User: I have a minibinder of 68 residues designed against a YybH family protein from Sphingobacterium.

Target: MGNLAEKEITSILQEYANSINTARTDMISSFYTEDGLFMPEGFKTLAKAQLLFKRSGNFFERKEFNITYAIENISIDTDYAFVAAAASTSTKDVVSDIVSEKKSQDFFVFRKEAGQWKIFRYMFNNLSTIAS

Starting binder: GKTPEELIEEILELVSENEFEDLIEEALKKKFGDKYNSMSYMIAEGDPELFAEVLKDVKKEVERRLSQ

In silico complex, binder last:
């Protein structure tokens, strides 16, 4: 029971990252509950309805944006799951081919909605540049 | 005031799509400094007030360059 839910949540995080990594930013809102919130450090919180991105997908593709999540902790309770992860992001300068990398501490709350795990709350902080 | 879509149309009459994306990135870096992140364009796109503000800054920069 808990092992299945853990695999489901891990898979959803991978799909979320993959949607961004393949410039499918039109899919982002579908990962959130109807009352889901995205709370990026330094920016205004966005509700699910605001996660409708027409142009940024081309930017991510052009910059070869990549994000990966390294799950550090999962705690699952009936209808909620709490995930702490380290996120690693990279972009490539189109002229120089220099890759810029950043890390952050990311936190997710997942909640079941109509029998499916979805993102209820997602926030990150402690964004820092990785020296290469 | 003008909507983000109206501002985008005006800017794209003067610069290429690639130049537009570079100008947005630079405006966001200038506006947010250390809080800028690689998702900042996507985040701004979801916030019409912020996006309009950023686009107005881009338009000013385009006009500045054309006046040289």
């Amino acid at each position: 029971m808990g092992n299945l839910a853990e695999k489901e949540i891990t898979s959803i995080l991978q799909e979320y990252a993959n949607s961004i990594n393949t410039a499918r930013t039109d899919m982002i809102s579908s990962f959130y509950t109807e009352d889901g919130l995205f709370m990026p450090e330094g920016f205004k919180t966005l509700a699910k309805a605001q996660l409708l991105f027409k142009r940024s997908g081309n930017f991510f593709e052009r910059k070869e944006f990549n994000i990966t999540y390294a799950i550090e902790n999962i705690s699952i309770d009936t209808d909620y799951a709490f995930v702490a992860a380290a996120a690693s992001t990279s972009t490539k300068d189109v002229v120089s081919d220099i890759v810029s990398e950043k890390k952050s501490q990311d936190f997710f709350v997942f909640r079941k909605e109509a029998g499916q795990w979805k993102i209820f709350r997602y926030m990150f902080n402690n964004l820092s540049t990785i020296a290469s | 005031g003008k909507t983000p879509e109206e501002l985008i149309e005006e800017i794209l009459e003067l610069v290429s799509e690639n130049e537009f994306e570079d100008l947005i990135e630079e405006a966001l870096k200038k506006k947010f400094g250390d809080k800028y992140n690689s998702m900042s364009y996507m985040i701004a796109e979801g916030d019409p007030e912020l996006f309009a503000e950023v686009l107005k800054d881009v338009k000013k920069e385009v006009e500045r360059r054309l006046s040289q």

How does it sit?

Model: The structures and binding effects here, however plausible, are computed rather than measured. The binder's third helix lies across an aromatic patch on the target that includes Phe43, Phe53, Phe59, Phe60 and Phe65. Acidic residues on its second helix pair with the target's Arg55, Arg62 and Lys63. This is our initial working design.

User: How would E21V with E45K change the interaction with the target?

Model: It is predicted to weaken it greatly, so neither edit stays. Binder Val21 gives up a salt bridge to target Arg62. Binder Glu45 hydrogen-bonds to the target backbone from Lys54 to Ser56, whereas lysine keeps only part of that network. Either loss could be responsible.

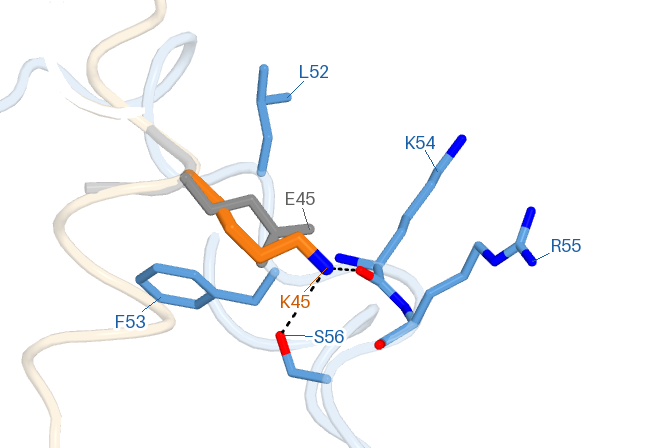
E45K beside target Leu52 through Ser56, with the old side chain gray, the new one orange and target residues blue. Dashes in these pictures mark polar contacts in a single prediction; the discussion ignores those that don't recur across predictions.

User: Is the binder improved by K35N?

Model: It appears not; predicted binding is about the same, and the working design stands. This binder loop residue trades a salt bridge with target Glu41 for contact with target Gly42, suggesting that the charge pair contributes little.

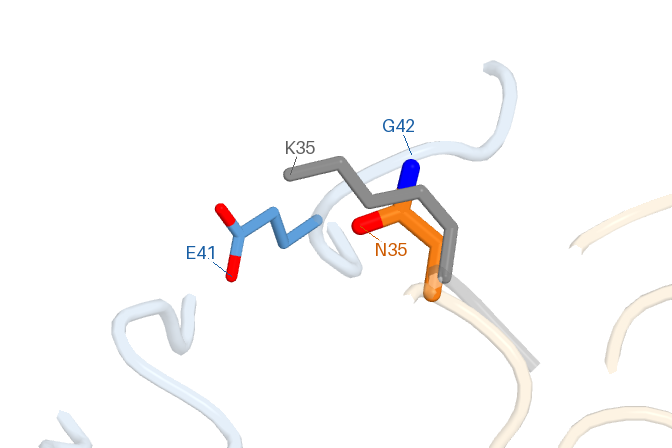
K35N near target Glu41 and Gly42.

User: Will E25P with S38D let it engage the target more strongly?

Model: No, about as strongly in the prediction, so we keep neither. Binder Pro25 still touches target Phe59 but cannot form the glutamate's salt bridge to Lys63. At the start of the third helix, binder Asp38 retains target Phe65 and adds Thr91.

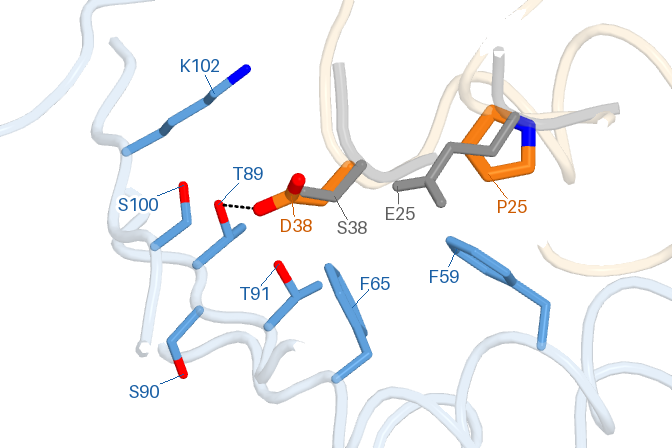
S38D and E25P with target Phe59, Phe65 and Thr91.

User: Does L12R with S38T make a better or a worse binder?

Model: A better one, as modelled, and it becomes the working design. Binder Leu12 only grazes target Arg55, and arginine there has no lasting contact. Where serine touches just target Phe65, binder Thr38 also reaches Phe59, Phe60 and Lys63 and hydrogen-bonds to Thr91. A methyl group for packing alongside a hydroxyl makes threonine the likelier contributor, though the edits come together.

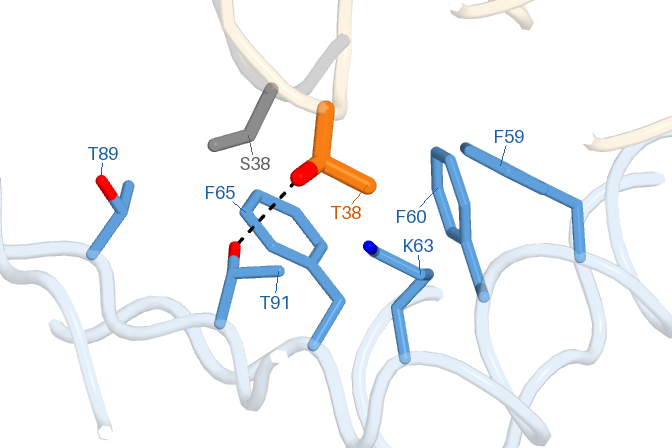
S38T among target Phe59, Phe60, Lys63, Phe65 and Thr91.

User: What would D34S with F51W do to the interaction?

Model: They likely wouldn't change predicted binding, and both are set aside. The binder's loop position 34 only skims target Lys102 with either residue. In the fourth helix, binder Trp51 reaches target Arg55, which the phenylalanine does not, without apparent benefit.

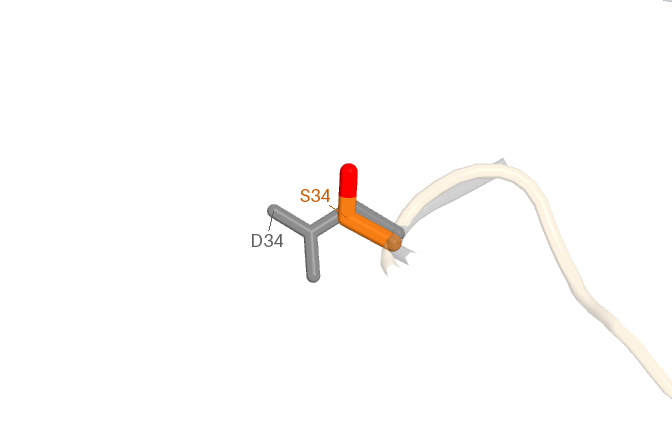
D34S, with no target residue close enough to be drawn.

User: Is D34E with E45K an improvement?

Model: Apparently not; computed binding stays level, so the working design is unchanged. Binder Lys45 loses the glutamate's hydrogen bonds and only brushes target Phe53 and Ser56. Meanwhile binder Glu34 gains hydrogen bonds to target Thr129 and, through backbone, Lys102. These may offset the loss, but the pair cannot show that.

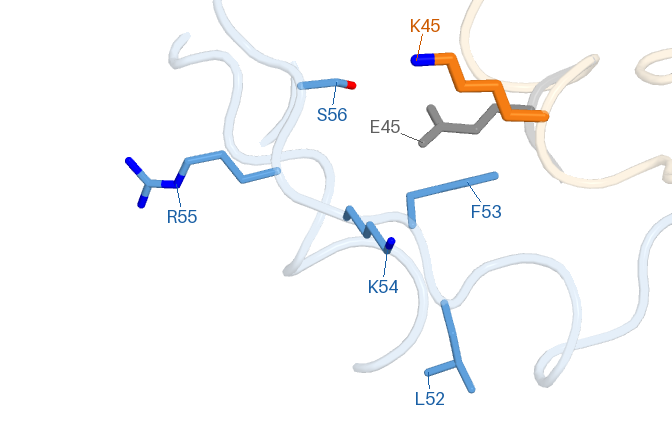
E45K next to target Phe53, Lys54, Arg55 and Ser56.

User: Will E45V give stronger engagement?

Model: No, far weaker by prediction, and binder Glu45 stays. Valine cannot hydrogen-bond to the target's Lys54 to Ser56 stretch, and binder Gly46 also loses its backbone bond to target Gln50. A carboxylate suits exposed backbone NH groups, so Glu45 probably acts as an anchor, although the design with Glu34 and Lys45 manages without it.

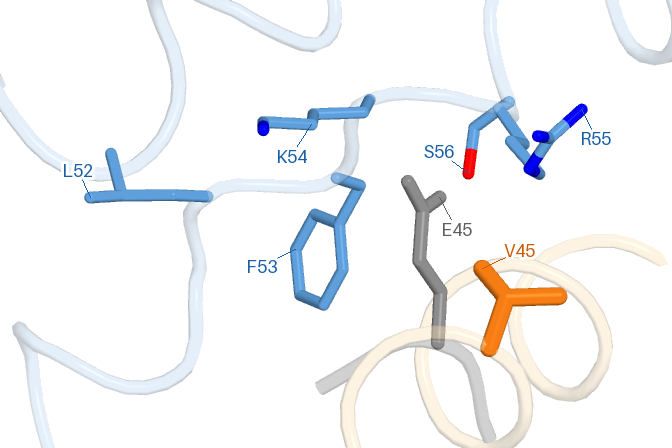
E45V facing target Leu52 through Ser56.

User: Is the binder better or worse with K35N and Y41F?

Model: Better, according to the prediction, and both join the working design. Binder Asn35 gives up the salt bridge to target Glu41. Binder Phe41 keeps the tyrosine's contacts with target Ser56 and Phe59 and adds Arg55, which binder Phe20 now touches too. Since K35N alone is neutral on the starting design, Y41F is the likelier cause, perhaps because a ring without a hydroxyl settles more easily here.

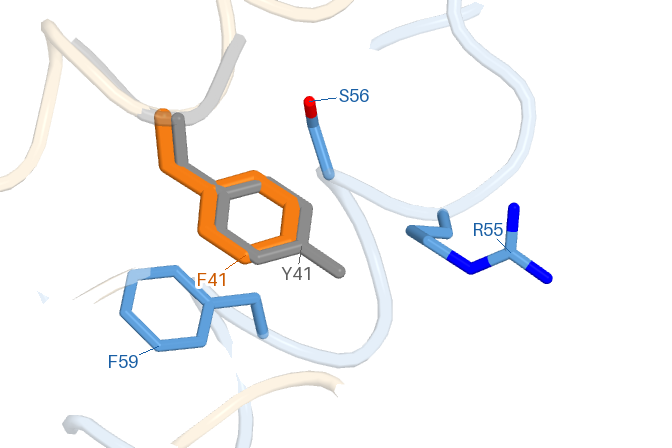
Y41F against target Arg55, Ser56 and Phe59.

User: How would E17I with F32D affect the interaction?

Model: It would weaken it sharply in the model, so both are dropped. Binder Ile17 loses the salt bridge to target Arg55. Binder Asp32 scarcely reaches target Phe43, where the phenylalanine packs ring against ring. Both second-helix edits remove a well-matched partner, and their shares cannot be separated here.

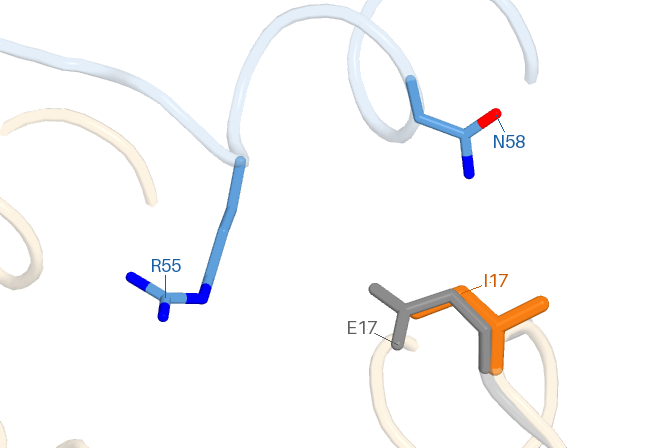
E17I near target Arg55 and Asn58.

User: Does G46A improve the binder?

Model: It seems not; expected binding is similar, and glycine remains. Binder Ala46 preserves the backbone hydrogen bond to target Gln50 and adds contact with target Leu46 and Phe53. There appears to be room for a methyl group, but little reward.

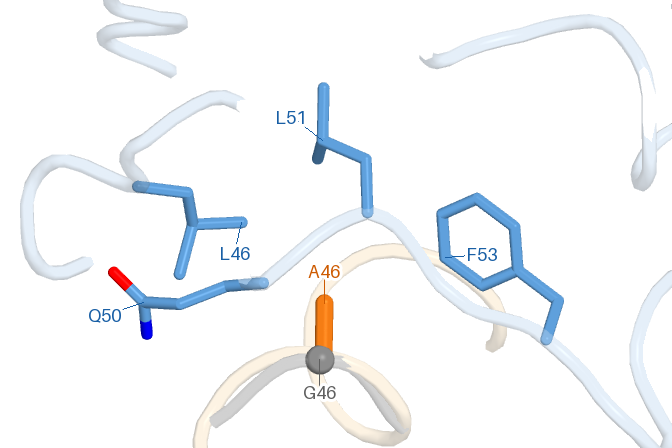
G46A with target Leu46, Gln50, Leu51 and Phe53.

User: Will F20N with F41Y make it engage more strongly?

Model: No, it is predicted to fare far worse, and we keep neither. In the working design both binder rings rest against target Arg55; after the edits, the binder has no reliable modelled placement, so new contacts cannot be read. Earlier designs dock with Tyr41, which casts suspicion on polar Asn20, though that is only an inference.

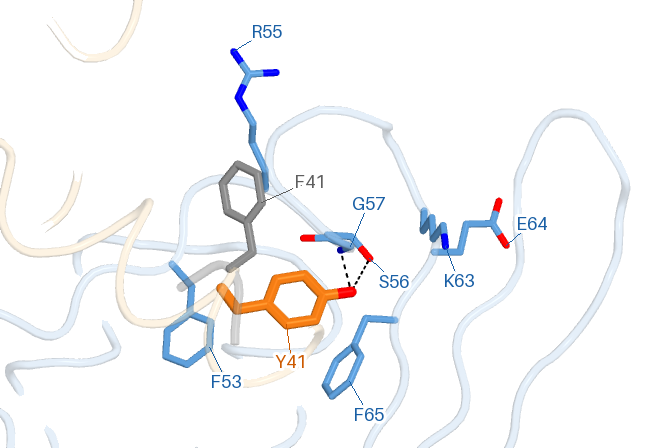
F41Y with target Phe53, Arg55, Ser56 and Phe65.

User: Do M39L and I43N make it better or worse?

Model: Neither; it stays comparable in the prediction, and the working design holds. Binder Leu39 touches target Phe60 and Phe65 just as methionine does. Binder Asn43 keeps target Phe43 but loses the isoleucine's contacts with target Phe38 and Pro40. The contacts don't explain why that costs so little.

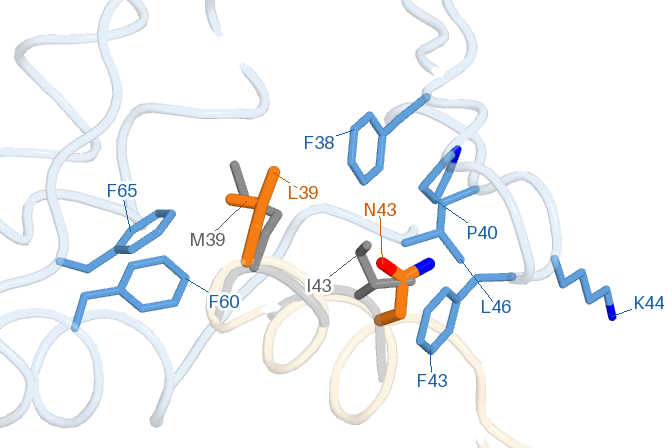
I43N and M39L with target Phe38, Pro40, Phe43, Phe60 and Phe65.

User: How would M39G change the interaction?

Model: It is predicted to strengthen it, and Gly39 enters the working design. Without the methionine side chain, the position hardly touches target Phe60 and Phe65. However, binder Asn37 gains a hydrogen bond to target Thr89, and binder Asp22 regains a salt bridge to target Lys63. Removing bulk may let the helix seat better, which would also fit leucine offering no gain.

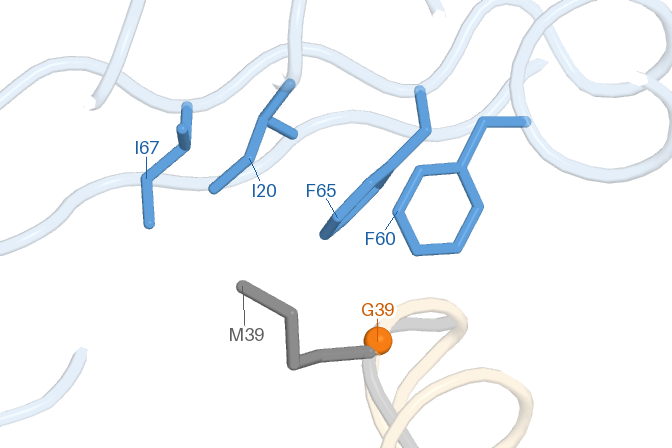
M39G near target Ile20, Phe60, Phe65 and Ile67.

User: Is the binder improved by N18D?

Model: It appears not; modelled binding barely moves, so asparagine stays. Binder Asp18 swaps a side-chain hydrogen bond with target Arg62 for a salt bridge and keeps the bond to Asn58. With binder Glu21 and Asp22 already pairing with that arginine, another acid may be redundant.

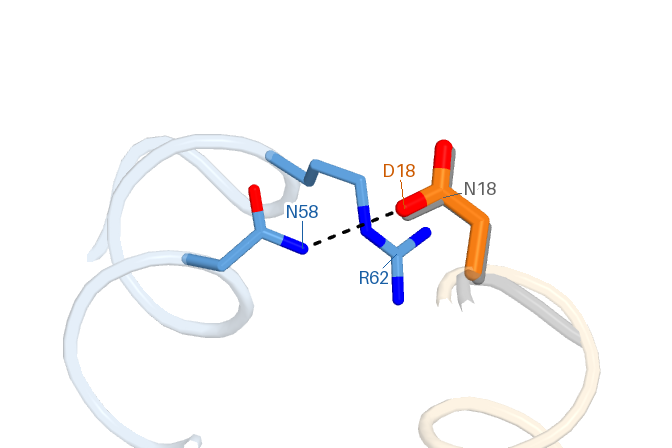
N18D beside target Asn58 and Arg62.

User: Will E49R let it hold the target more strongly?

Model: No, about equally by prediction, and it isn't adopted. On the binder's fourth helix, Glu49 forms a salt bridge with target Lys44, while arginine finds no stable partner. That pairing seems dispensable.

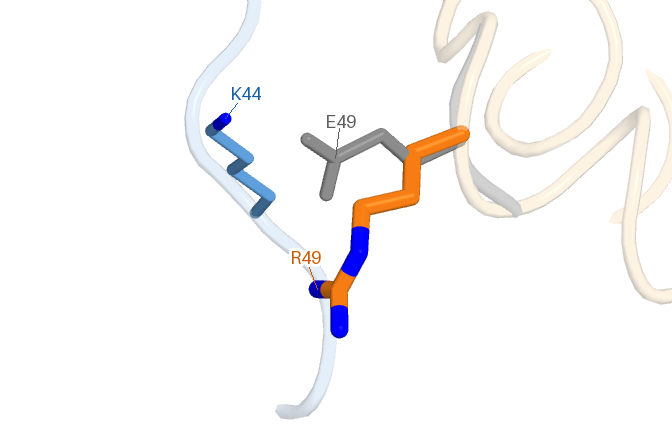
E49R near target Lys44.

User: Better or worse with E21F and F41L?

Model: Much worse, as computed, so both are discarded. Binder Phe21 still touches target Asn58, Phe59 and Arg62, but loses the glutamate's hydrogen bond and salt bridge. Binder Leu41 keeps only target Phe59, letting go of Arg55 and Ser56. Both designs with a hydrophobic residue at binder position 21 do badly, although each carries another edit.

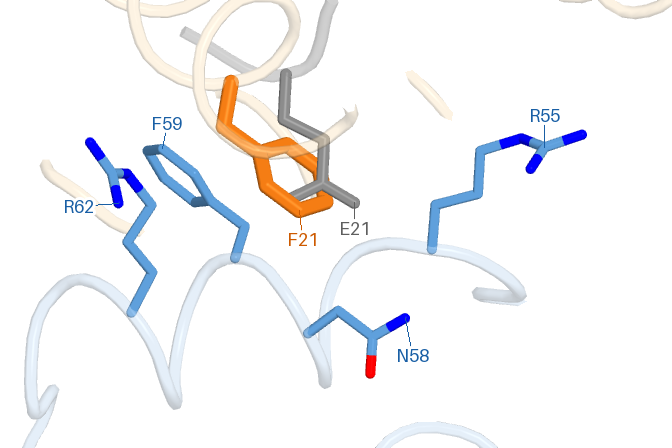
E21F with target Arg55, Asn58, Phe59 and Arg62.

User: How would E17L with F20L alter the interaction?

Model: Predicted binding would hardly change, and the working design stands. Binder Glu17 and Phe20 both contact target Arg55, and neither leucine does, though binder Ile8 picks it up. The Glu17 salt bridge therefore looks expendable, which points toward F32D in the earlier design with E17I. Leucine may also preserve hydrophobic packing at binder position 20 that asparagine cannot.

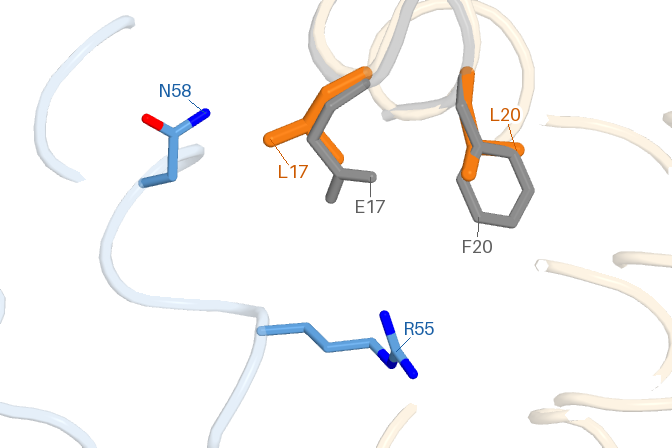
E17L and F20L near target Arg55 and Asn58.

User: Do T38F and M42F improve the binder?

Model: It appears not; predicted binding worsens, and neither is kept. Binder Phe38 loses the hydrogen bond to target Thr91 and the contacts with Phe59, Phe60 and Lys63, lying instead along the strands around Thr89 and Lys102. Binder Phe42 keeps target Phe53 and Phe60 but exchanges Thr25 and Ser56 for Leu51 and Leu52. The rings may be too bulky to sit as threonine and methionine do.

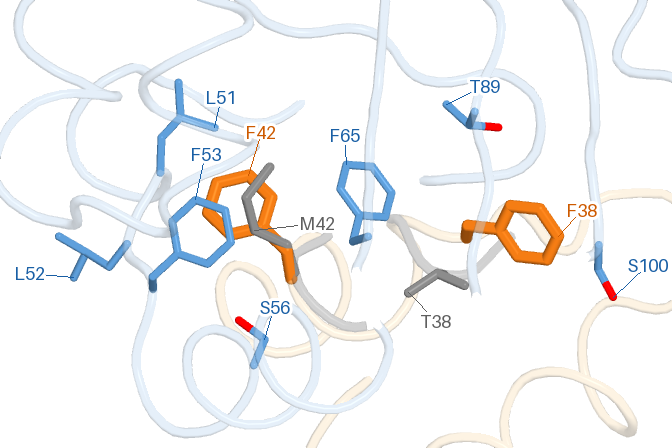
T38F and M42F with target Leu51, Leu52, Phe53, Phe65 and Thr89.

User: Which design is best overall?

Model: The working design, carrying L12R, K35N, S38T, M39G and Y41F. It is predicted to bind far better than the start, with a confidently modelled interface.

Its sequence: GKTPEELIEEIRELVSENEFEDLIEEALKKKFGDNYNTGSFMIAEGDPELFAEVLKDVKKEVERRLSQ

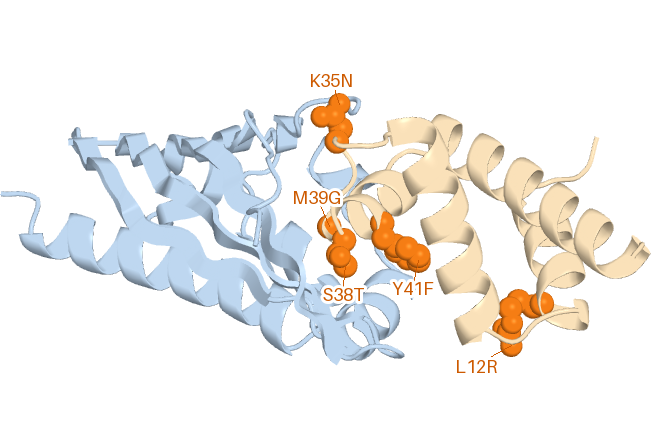
The final complex, with the target pale blue, the binder pale orange and side chains that differ from the start as orange spheres.

User: What does this target want from a binder?

Model: The predictions favor a helix fitted closely to the target's aromatic patch. On the binder, that means a small residue with a hydroxyl at 38, glycine at 39, phenylalanine at 41 and flexible methionine at 42, with Glu45 hydrogen-bonding to the target backbone from Lys54 to Ser56. They also favor keeping binder Glu21 opposite target Arg62, a ring at binder position 32 against target Phe43, and a hydrophobic residue at binder position 20. Much of this rests on paired edits; only Gly39 and Glu45 have support from single ones.

The binder's salt bridges from positions 17, 25, 35 and 49 appear optional. The predictions argue against valine at 45 and, less directly, against hydrophobic residues at 21, polar ones at 20 or 32, leucine at 41, and large rings at 38 and 42 together.